Scientist: The site on this putative pre-16S rRNA nuclease, from the Parcubacteria group, mixes exposed hydrophobic side chains with acidic ones. A binder has to cover the greasy parts while leaving the charges access to water or a partner. Our starting point is a helical minibinder of 78 residues.

Target: MRILGIDYGSKRIGLAISDEEGLLAFPYLTLETEQLKKERYNLLKEICKKESVEKIVIGLPISFSGKEEQQARDTRGFAQDLKEALNLPVEFENEVLTTELAKRHFKGMGYKHVKVKLDASAAAIILQSYLDKKR

Starting binder: SLFFLFILYQRAQRLMRRVEEGKKVPPDTLRMFAENLALELTPEEVKELANVMETGTTKEIVEHFEKMAEKKIKEELQ

Colleague: Every structure and outcome here is computed, and none is measured. The binder's first helix lies against target Phe106, Ser121 and Gln128, while its second meets target Asp19, Glu20 and Phe26. Both touch target Leu24. We compare each mutant with the current lead, and carry mutations forward only when they improve on it.

Scientist: Take I7V/R18K. Binder Ile7 rests on target Ser121, and binder Arg18 on target Leu23. Is this version a better binder than the start?

Colleague: No, it's predicted to be a poorer one. It has no reliable pose, so contacts can't explain why. Both side chains get shorter and may lose reach, but either could be responsible.

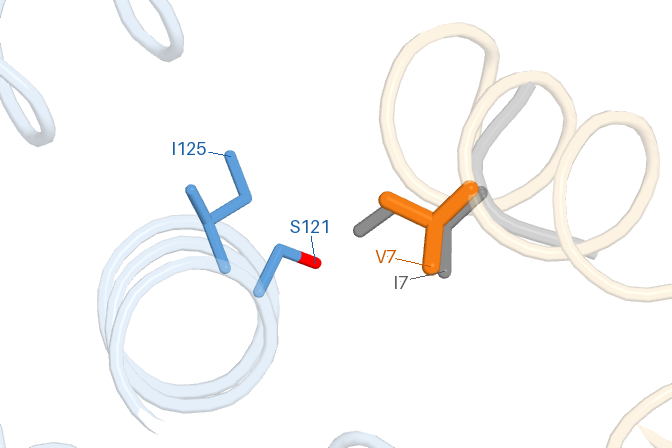
I7V near target Ser121 and Ile125, with the old side chain gray, the new one orange and target residues blue. The close-ups each come from a single predicted structure, whose polar contacts are dashed; a bond that most other predictions lack is treated as absent in the text.

Scientist: Binder Phe33 lies against target Phe26. Would F33D bind less well than the current lead?

Colleague: Yes, far less well in the prediction, with no dependable placement on the target. The likely cost is putting a carboxylate, which prefers water, against a hydrophobic ring.

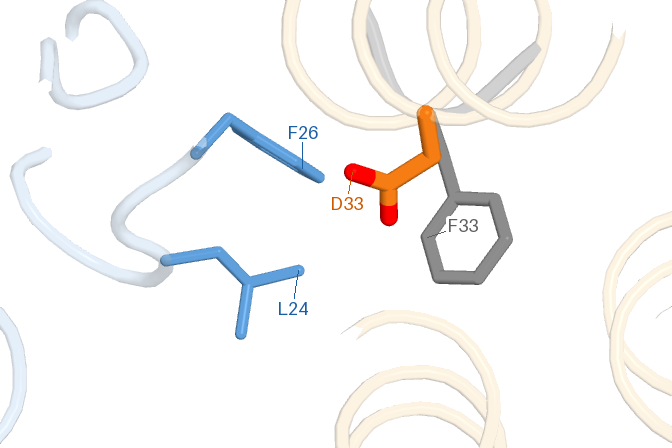
F33D beside target Leu24 and Phe26.

Scientist: Binder Phe4 touches target Pro27. In what direction, if any, would F4M move binding?

Colleague: Predicted binding stays about level. Methionine still meets that proline, and binder Leu2 and Phe6 pick up target Tyr111 and Met109, respectively. A nonpolar side chain seems to serve here with or without a ring. The lead keeps Phe4.

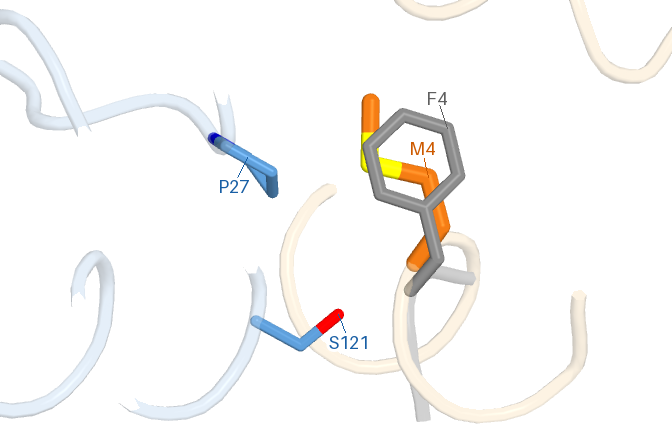
F4M with target Pro27 and Ser121.

Scientist: Binder Asp28 forms a salt bridge with target Arg2 and a hydrogen bond to the backbone of target Glu20, whose like charge is nearby. Binder Thr29 hydrogen-bonds to target Asp19 and touches target Leu24. Does D28Q/T29K weaken or strengthen the grip?

Colleague: It greatly weakens the predicted grip, and no clear pose emerges. Glutamine can't form the salt bridge, and lysine may be too long for the threonine's niche, however attractive its charge looks beside an acidic loop. Their effects can't be separated.

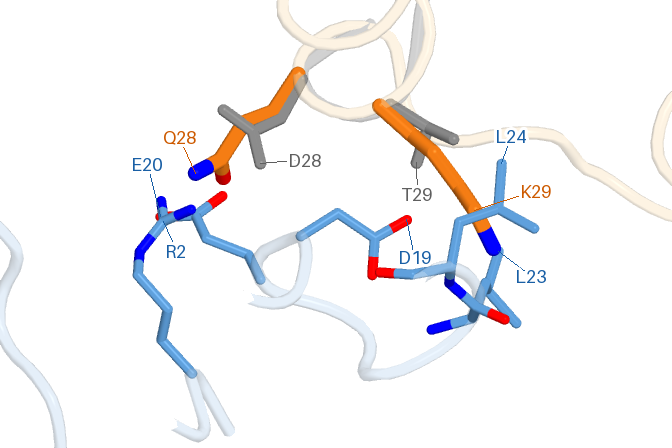
D28Q/T29K among target Arg2, Asp19, Glu20, Leu23 and Leu24.

Scientist: Suppose the lead acquires F33V, again replacing the ring that touches target Phe26. Which way would binding move?

Colleague: Upward, by the prediction, so this becomes the current lead. Binder Val33 keeps the contact with target Phe26, and binder Phe6 gains one with target Met109. Perhaps a smaller hydrophobic group lets the helices settle more comfortably.

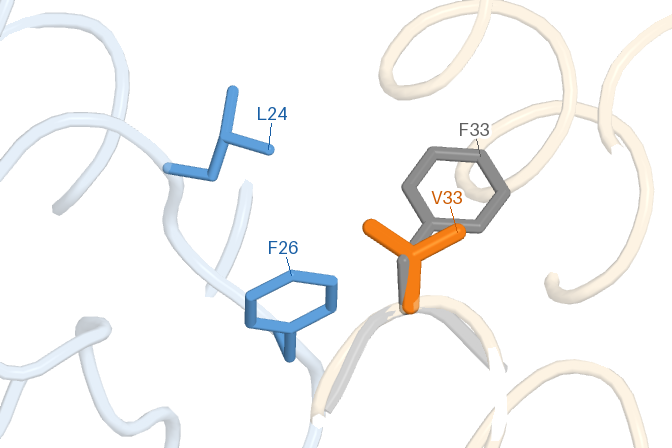
F33V beside target Leu24 and Phe26.

Scientist: Binder Phe6 now touches target Met109, and binder Asp28 still engages target Arg2 and Glu20. How's binding affected by F6Y/D28Y?

Colleague: Very negatively, as modelled, and there is no trustworthy pose to inspect. Trading a small acid for a bulky ring could disrupt the polar contacts, though the added hydroxyl at binder position 6 may also matter.

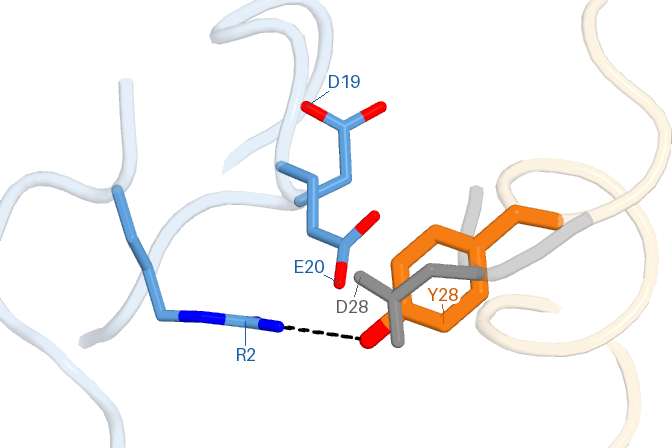
D28Y with target Arg2, Asp19 and Glu20.

Scientist: Binder Arg11 lies along target Leu24 and Gln128, hydrogen-bonding to that glutamine and to the backbone of target Ala25. Is R11T a better binder than the current lead?

Colleague: No, it's predicted to be poorer. Binder Thr11 retains only the contact with target Leu24. Threonine can form hydrogen bonds, but is probably too short to reach these partners.

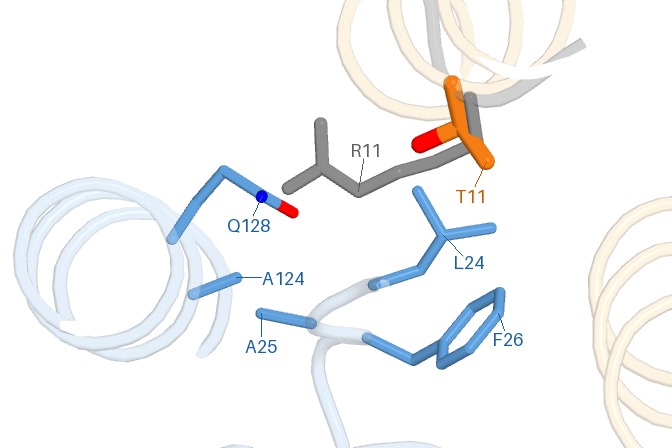
R11T among target Leu24, Ala25, Phe26, Ala124 and Gln128.

Scientist: D28S/N36Q changes the binder aspartate paired with target Arg2 and the binder asparagine resting on target Phe26. Would it bind less well?

Colleague: Yes, it's expected to bind far less well. Binder Ser28 only grazes target Glu20 and Glu21, without the salt bridge or backbone hydrogen bond. Binder Gln36 stays on target Phe26, joined by binder Leu8 and Arg11, while binder Phe3 loses target Ile125. The missing polar contacts are a plausible cause, although D28S isn't isolated.

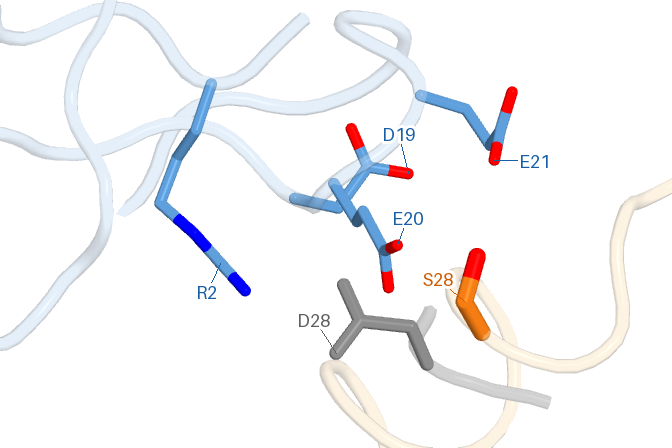
D28S with target Arg2, Asp19, Glu20 and Glu21.

Scientist: Binder Phe3 sits among target Ala102, Phe106, Leu118, Ser121 and Ile125, and binder Arg11 bonds to target Ala25 and Gln128. Where, if anywhere, would F3M/R11H move binding?

Colleague: Predicted binding moves upward, and both mutations join the lead. Binder Met3 keeps target Phe106, Ser121 and Ile125. Binder His11 preserves the backbone bond to target Ala25 and touches target Leu24, Phe26 and Gln128, though the hydrogen bond to the glutamine goes. Binder Phe6 also leaves target Met109. Histidine may usefully combine a hydrogen bond with ring packing, but flexible methionine could equally supply the gain.

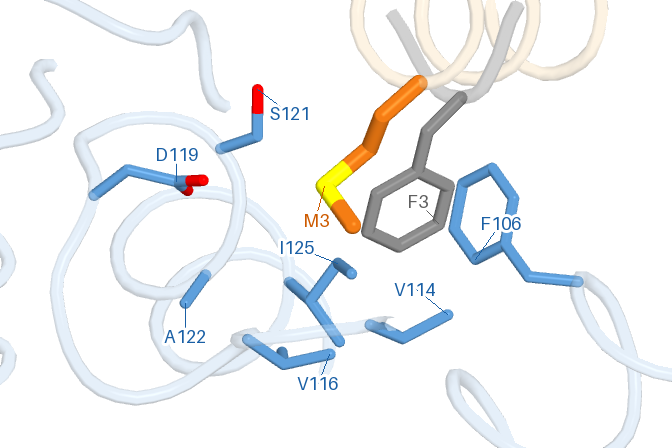
F3M among target residues including Phe106, Val114, Val116, Ser121 and Ile125.

Scientist: In this lead, binder Leu2 touches target Met109. Does L2M loosen or tighten the grip?

Colleague: Neither, the computed grip is essentially unchanged, and leucine stays. Binder Met2 touches target Phe106 instead, apparently swapping one hydrophobic contact for another of similar worth.

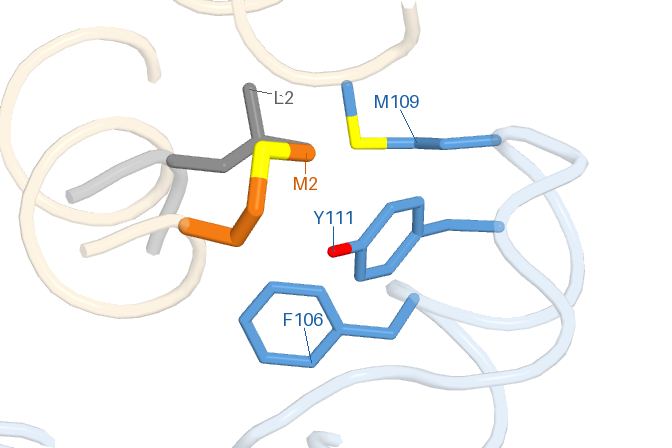
L2M near target Phe106, Met109 and Tyr111.

Scientist: Binder Arg14 lies against target Leu24 and Gln128 and forms a salt bridge with target Asp132. Binder Asn36 touches target Phe26. If the lead acquires R14H/N36L, which way does binding go?

Colleague: Sharply downward, the prediction says. Binder Leu36 still meets target Phe26, but binder His14 keeps only target Leu24. Histidine is shorter and mostly neutral, so the lost salt bridge is a likely contributor, though N36L may share the blame.

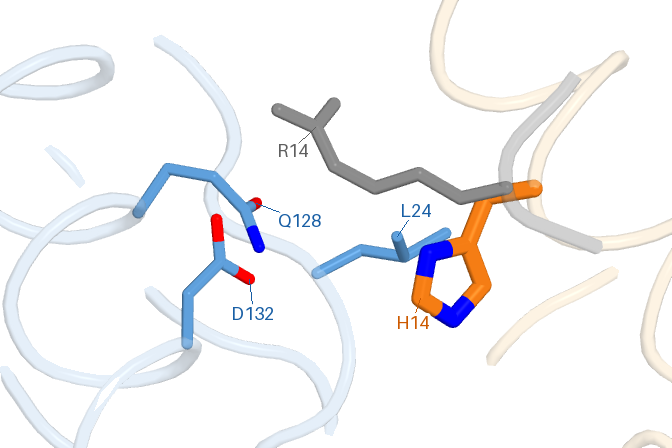
R14H with target Leu24, Gln128 and Asp132.

Scientist: Binder Phe6 currently has no stable contact, while binder Thr29 hydrogen-bonds to target Asp19 and touches target Leu24. How's binding affected by F6N/T29H?

Colleague: Very negatively in the prediction, with no well-defined pose. Histidine may not fit where the small hydroxyl reaches the aspartate, and asparagine removes a hydrophobic ring from the first helix. Both explanations are conjecture.

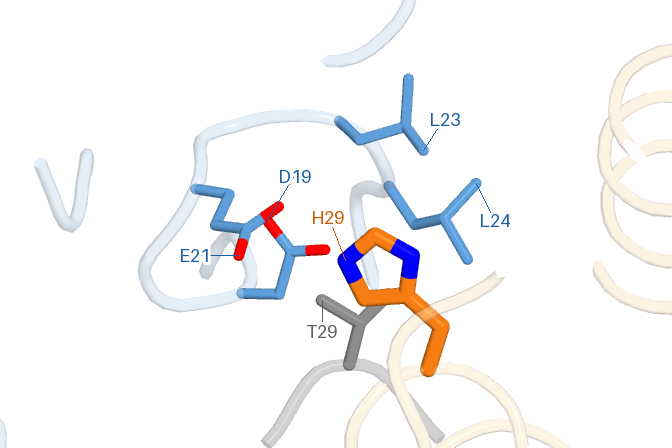
T29H among target Asp19, Glu21, Leu23 and Leu24.

Scientist: Binder Pro27 makes no lasting contact, and binder Val33 meets target Phe26. Is the P27T/V33M mutant a better binder?

Colleague: No, they're predicted to be on par, so the lead stands. Binder Thr27 makes no lasting contact either, binder Met33 holds target Phe26, and binder Leu2 loses target Met109. Binder position 33 seems to accept different nonpolar, nonaromatic shapes.

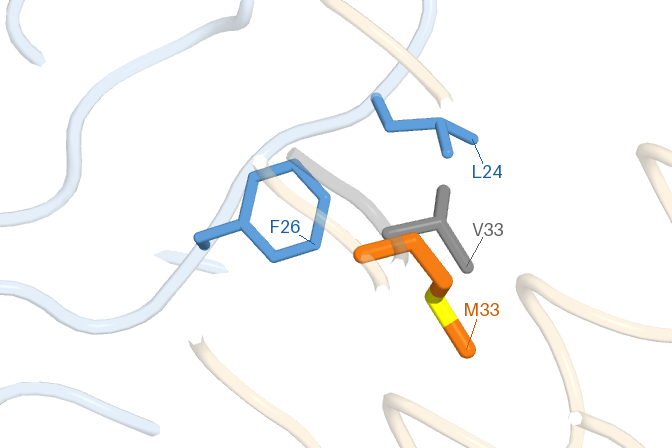
V33M beside target Leu24 and Phe26.

Scientist: Neither Gln10 in the binder's first helix nor Leu39 in its second consistently touches the target. Would Q10D/L39K bind less well?

Colleague: No, it's predicted to bind better, and becomes the current lead. Binder Asp10 hydrogen-bonds to target His105, while binder Lys39 has no steady partner. Binder Phe6 gains target Met109 and Tyr111, and binder Tyr9 replaces binder Leu2 against that methionine. The new bond may steady the helix there, but a contribution from L39K can't be excluded.

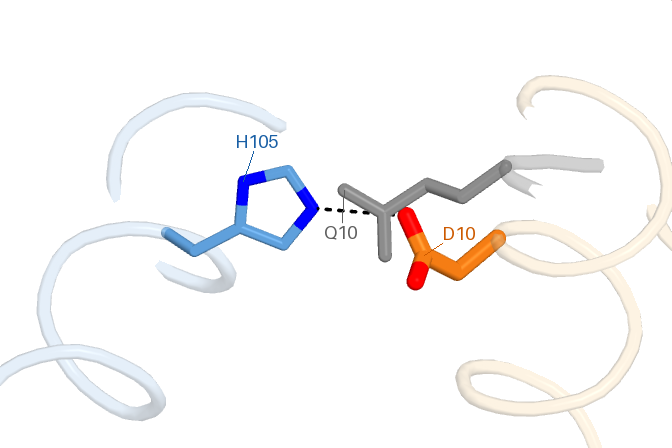
Q10D with target His105.

Scientist: Binder Phe6 now nestles against target Phe106, Met109 and Tyr111. In what direction, if any, would F6I move binding?

Colleague: Modelled binding stays put, and so does the lead. Binder Ile6 touches only target Phe106, binder Met3 loses target Ile125, and binder Tyr9 loses target Met109. The contacts don't explain why those losses cost so little.

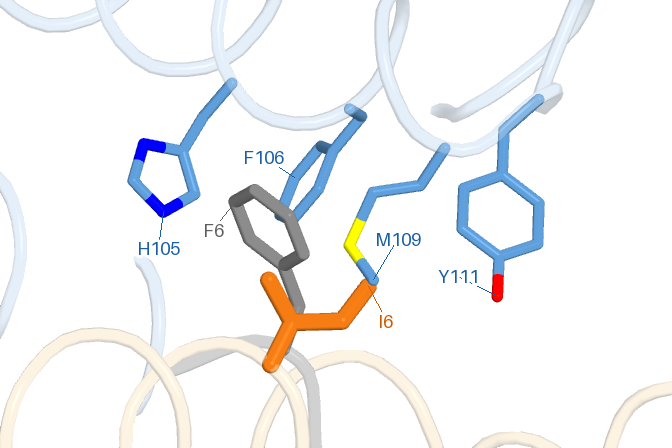
F6I among target His105, Phe106, Met109 and Tyr111.

Scientist: Binder Leu77, in the fourth helix, has no regular contact with the target. Does L77D weaken or strengthen the grip?

Colleague: Neither, as predicted, so it isn't carried forward. The aspartate finds no steady partner, though binder Phe6 gains target Val114. The charge is probably tolerated because it lies outside the interface.

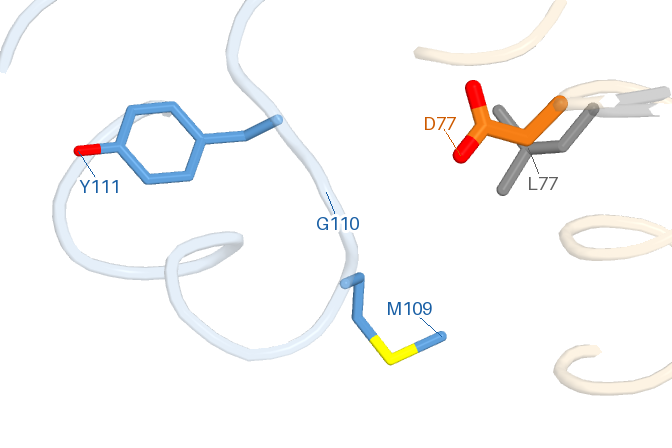
L77D with target Met109, Gly110 and Tyr111.

Scientist: Binder Leu15 rests on target Leu24, and binder Arg18 on target Leu23. Supposing the lead takes on L15W/R18K, where would binding go?

Colleague: Steeply downward, according to the prediction. Binder Trp15 touches both leucines, but binder Lys18 has no stable contact and binder Arg14 loses target Leu24. Binder Leu8 and Met32 gain target Phe26 and Ser18, respectively. Tryptophan may crowd its neighbours, or lysine may be the problem, since R18K also appears in the poorer I7V/R18K mutant.

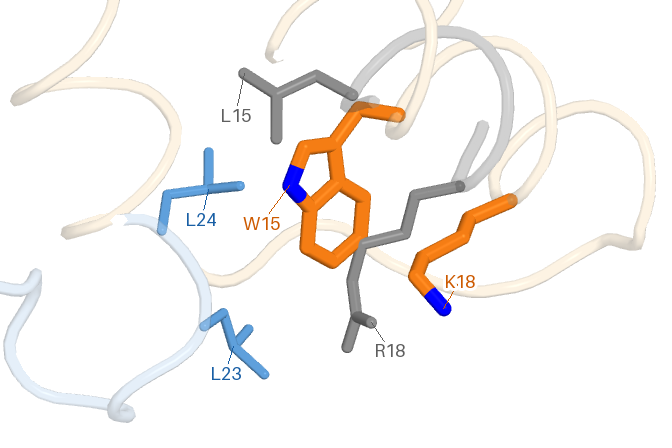
L15W/R18K beside target Leu23 and Leu24.

Scientist: With binder Leu15 on target Leu24, and binder Met32 across target Asp19 and Phe26, how's binding affected by L15F/M32Y?

Colleague: Negatively, by a large predicted margin. Binder Phe15 keeps target Leu24, while binder Tyr32 keeps target Phe26 but loses the aspartate. Binder Leu2 and Asp10 gain target Val114 and Phe106, respectively. Rigid rings may fit this surface less well than aliphatic chains, though neither mutation is tested alone.

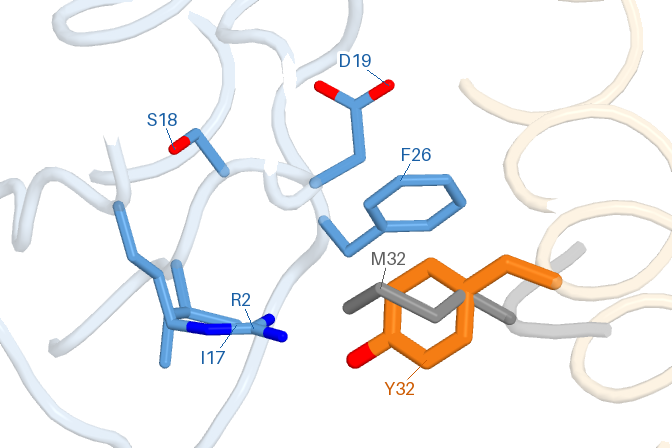
M32Y among target Arg2, Ile17, Ser18, Asp19 and Phe26.

Scientist: Which design comes out best overall?

Colleague: The one carrying F3M/Q10D/R11H/F33V/L39K. It is predicted to bind far better than the start, and its interface is modelled with confidence.

Final binder: SLMFLFILYDHAQRLMRRVEEGKKVPPDTLRMVAENLAKELTPEEVKELANVMETGTTKEIVEHFEKMAEKKIKEELQ

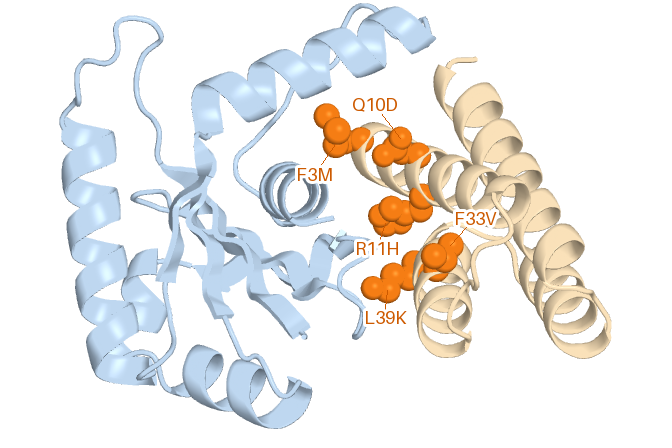
The final complex, with the target pale blue, the binder pale orange and side chains that differ from the start as orange spheres.

Scientist: So what does this target want from a binder?

Colleague: The predictions favor nonpolar side chains at binder positions 3, 4, 6 and 7, covering target Pro27, Phe106, Met109 and Ser121, with some freedom of shape at the first three. Around target Leu24 and Phe26, they favor aliphatic groups: binder Leu15, Met32 and valine or methionine at 33.

They also favor polar groups that reach a specific partner: binder Asp10 for target His105, binder His11 for the backbone of target Ala25, binder Arg14 for target Asp132, and binder Thr29 for target Asp19. Binder Arg18 and Asp28 look worth keeping, since every mutant replacing them fares worse, although the aspartate's salt bridge and hydrogen bond are absent from the final model.

Much of this rests on paired mutations, including the warning against bulkier residues at binder positions 15, 29 and 32. The clearest things to avoid, each predicted from a single mutation, are aspartate at binder position 33 and a side chain as short as threonine at 11.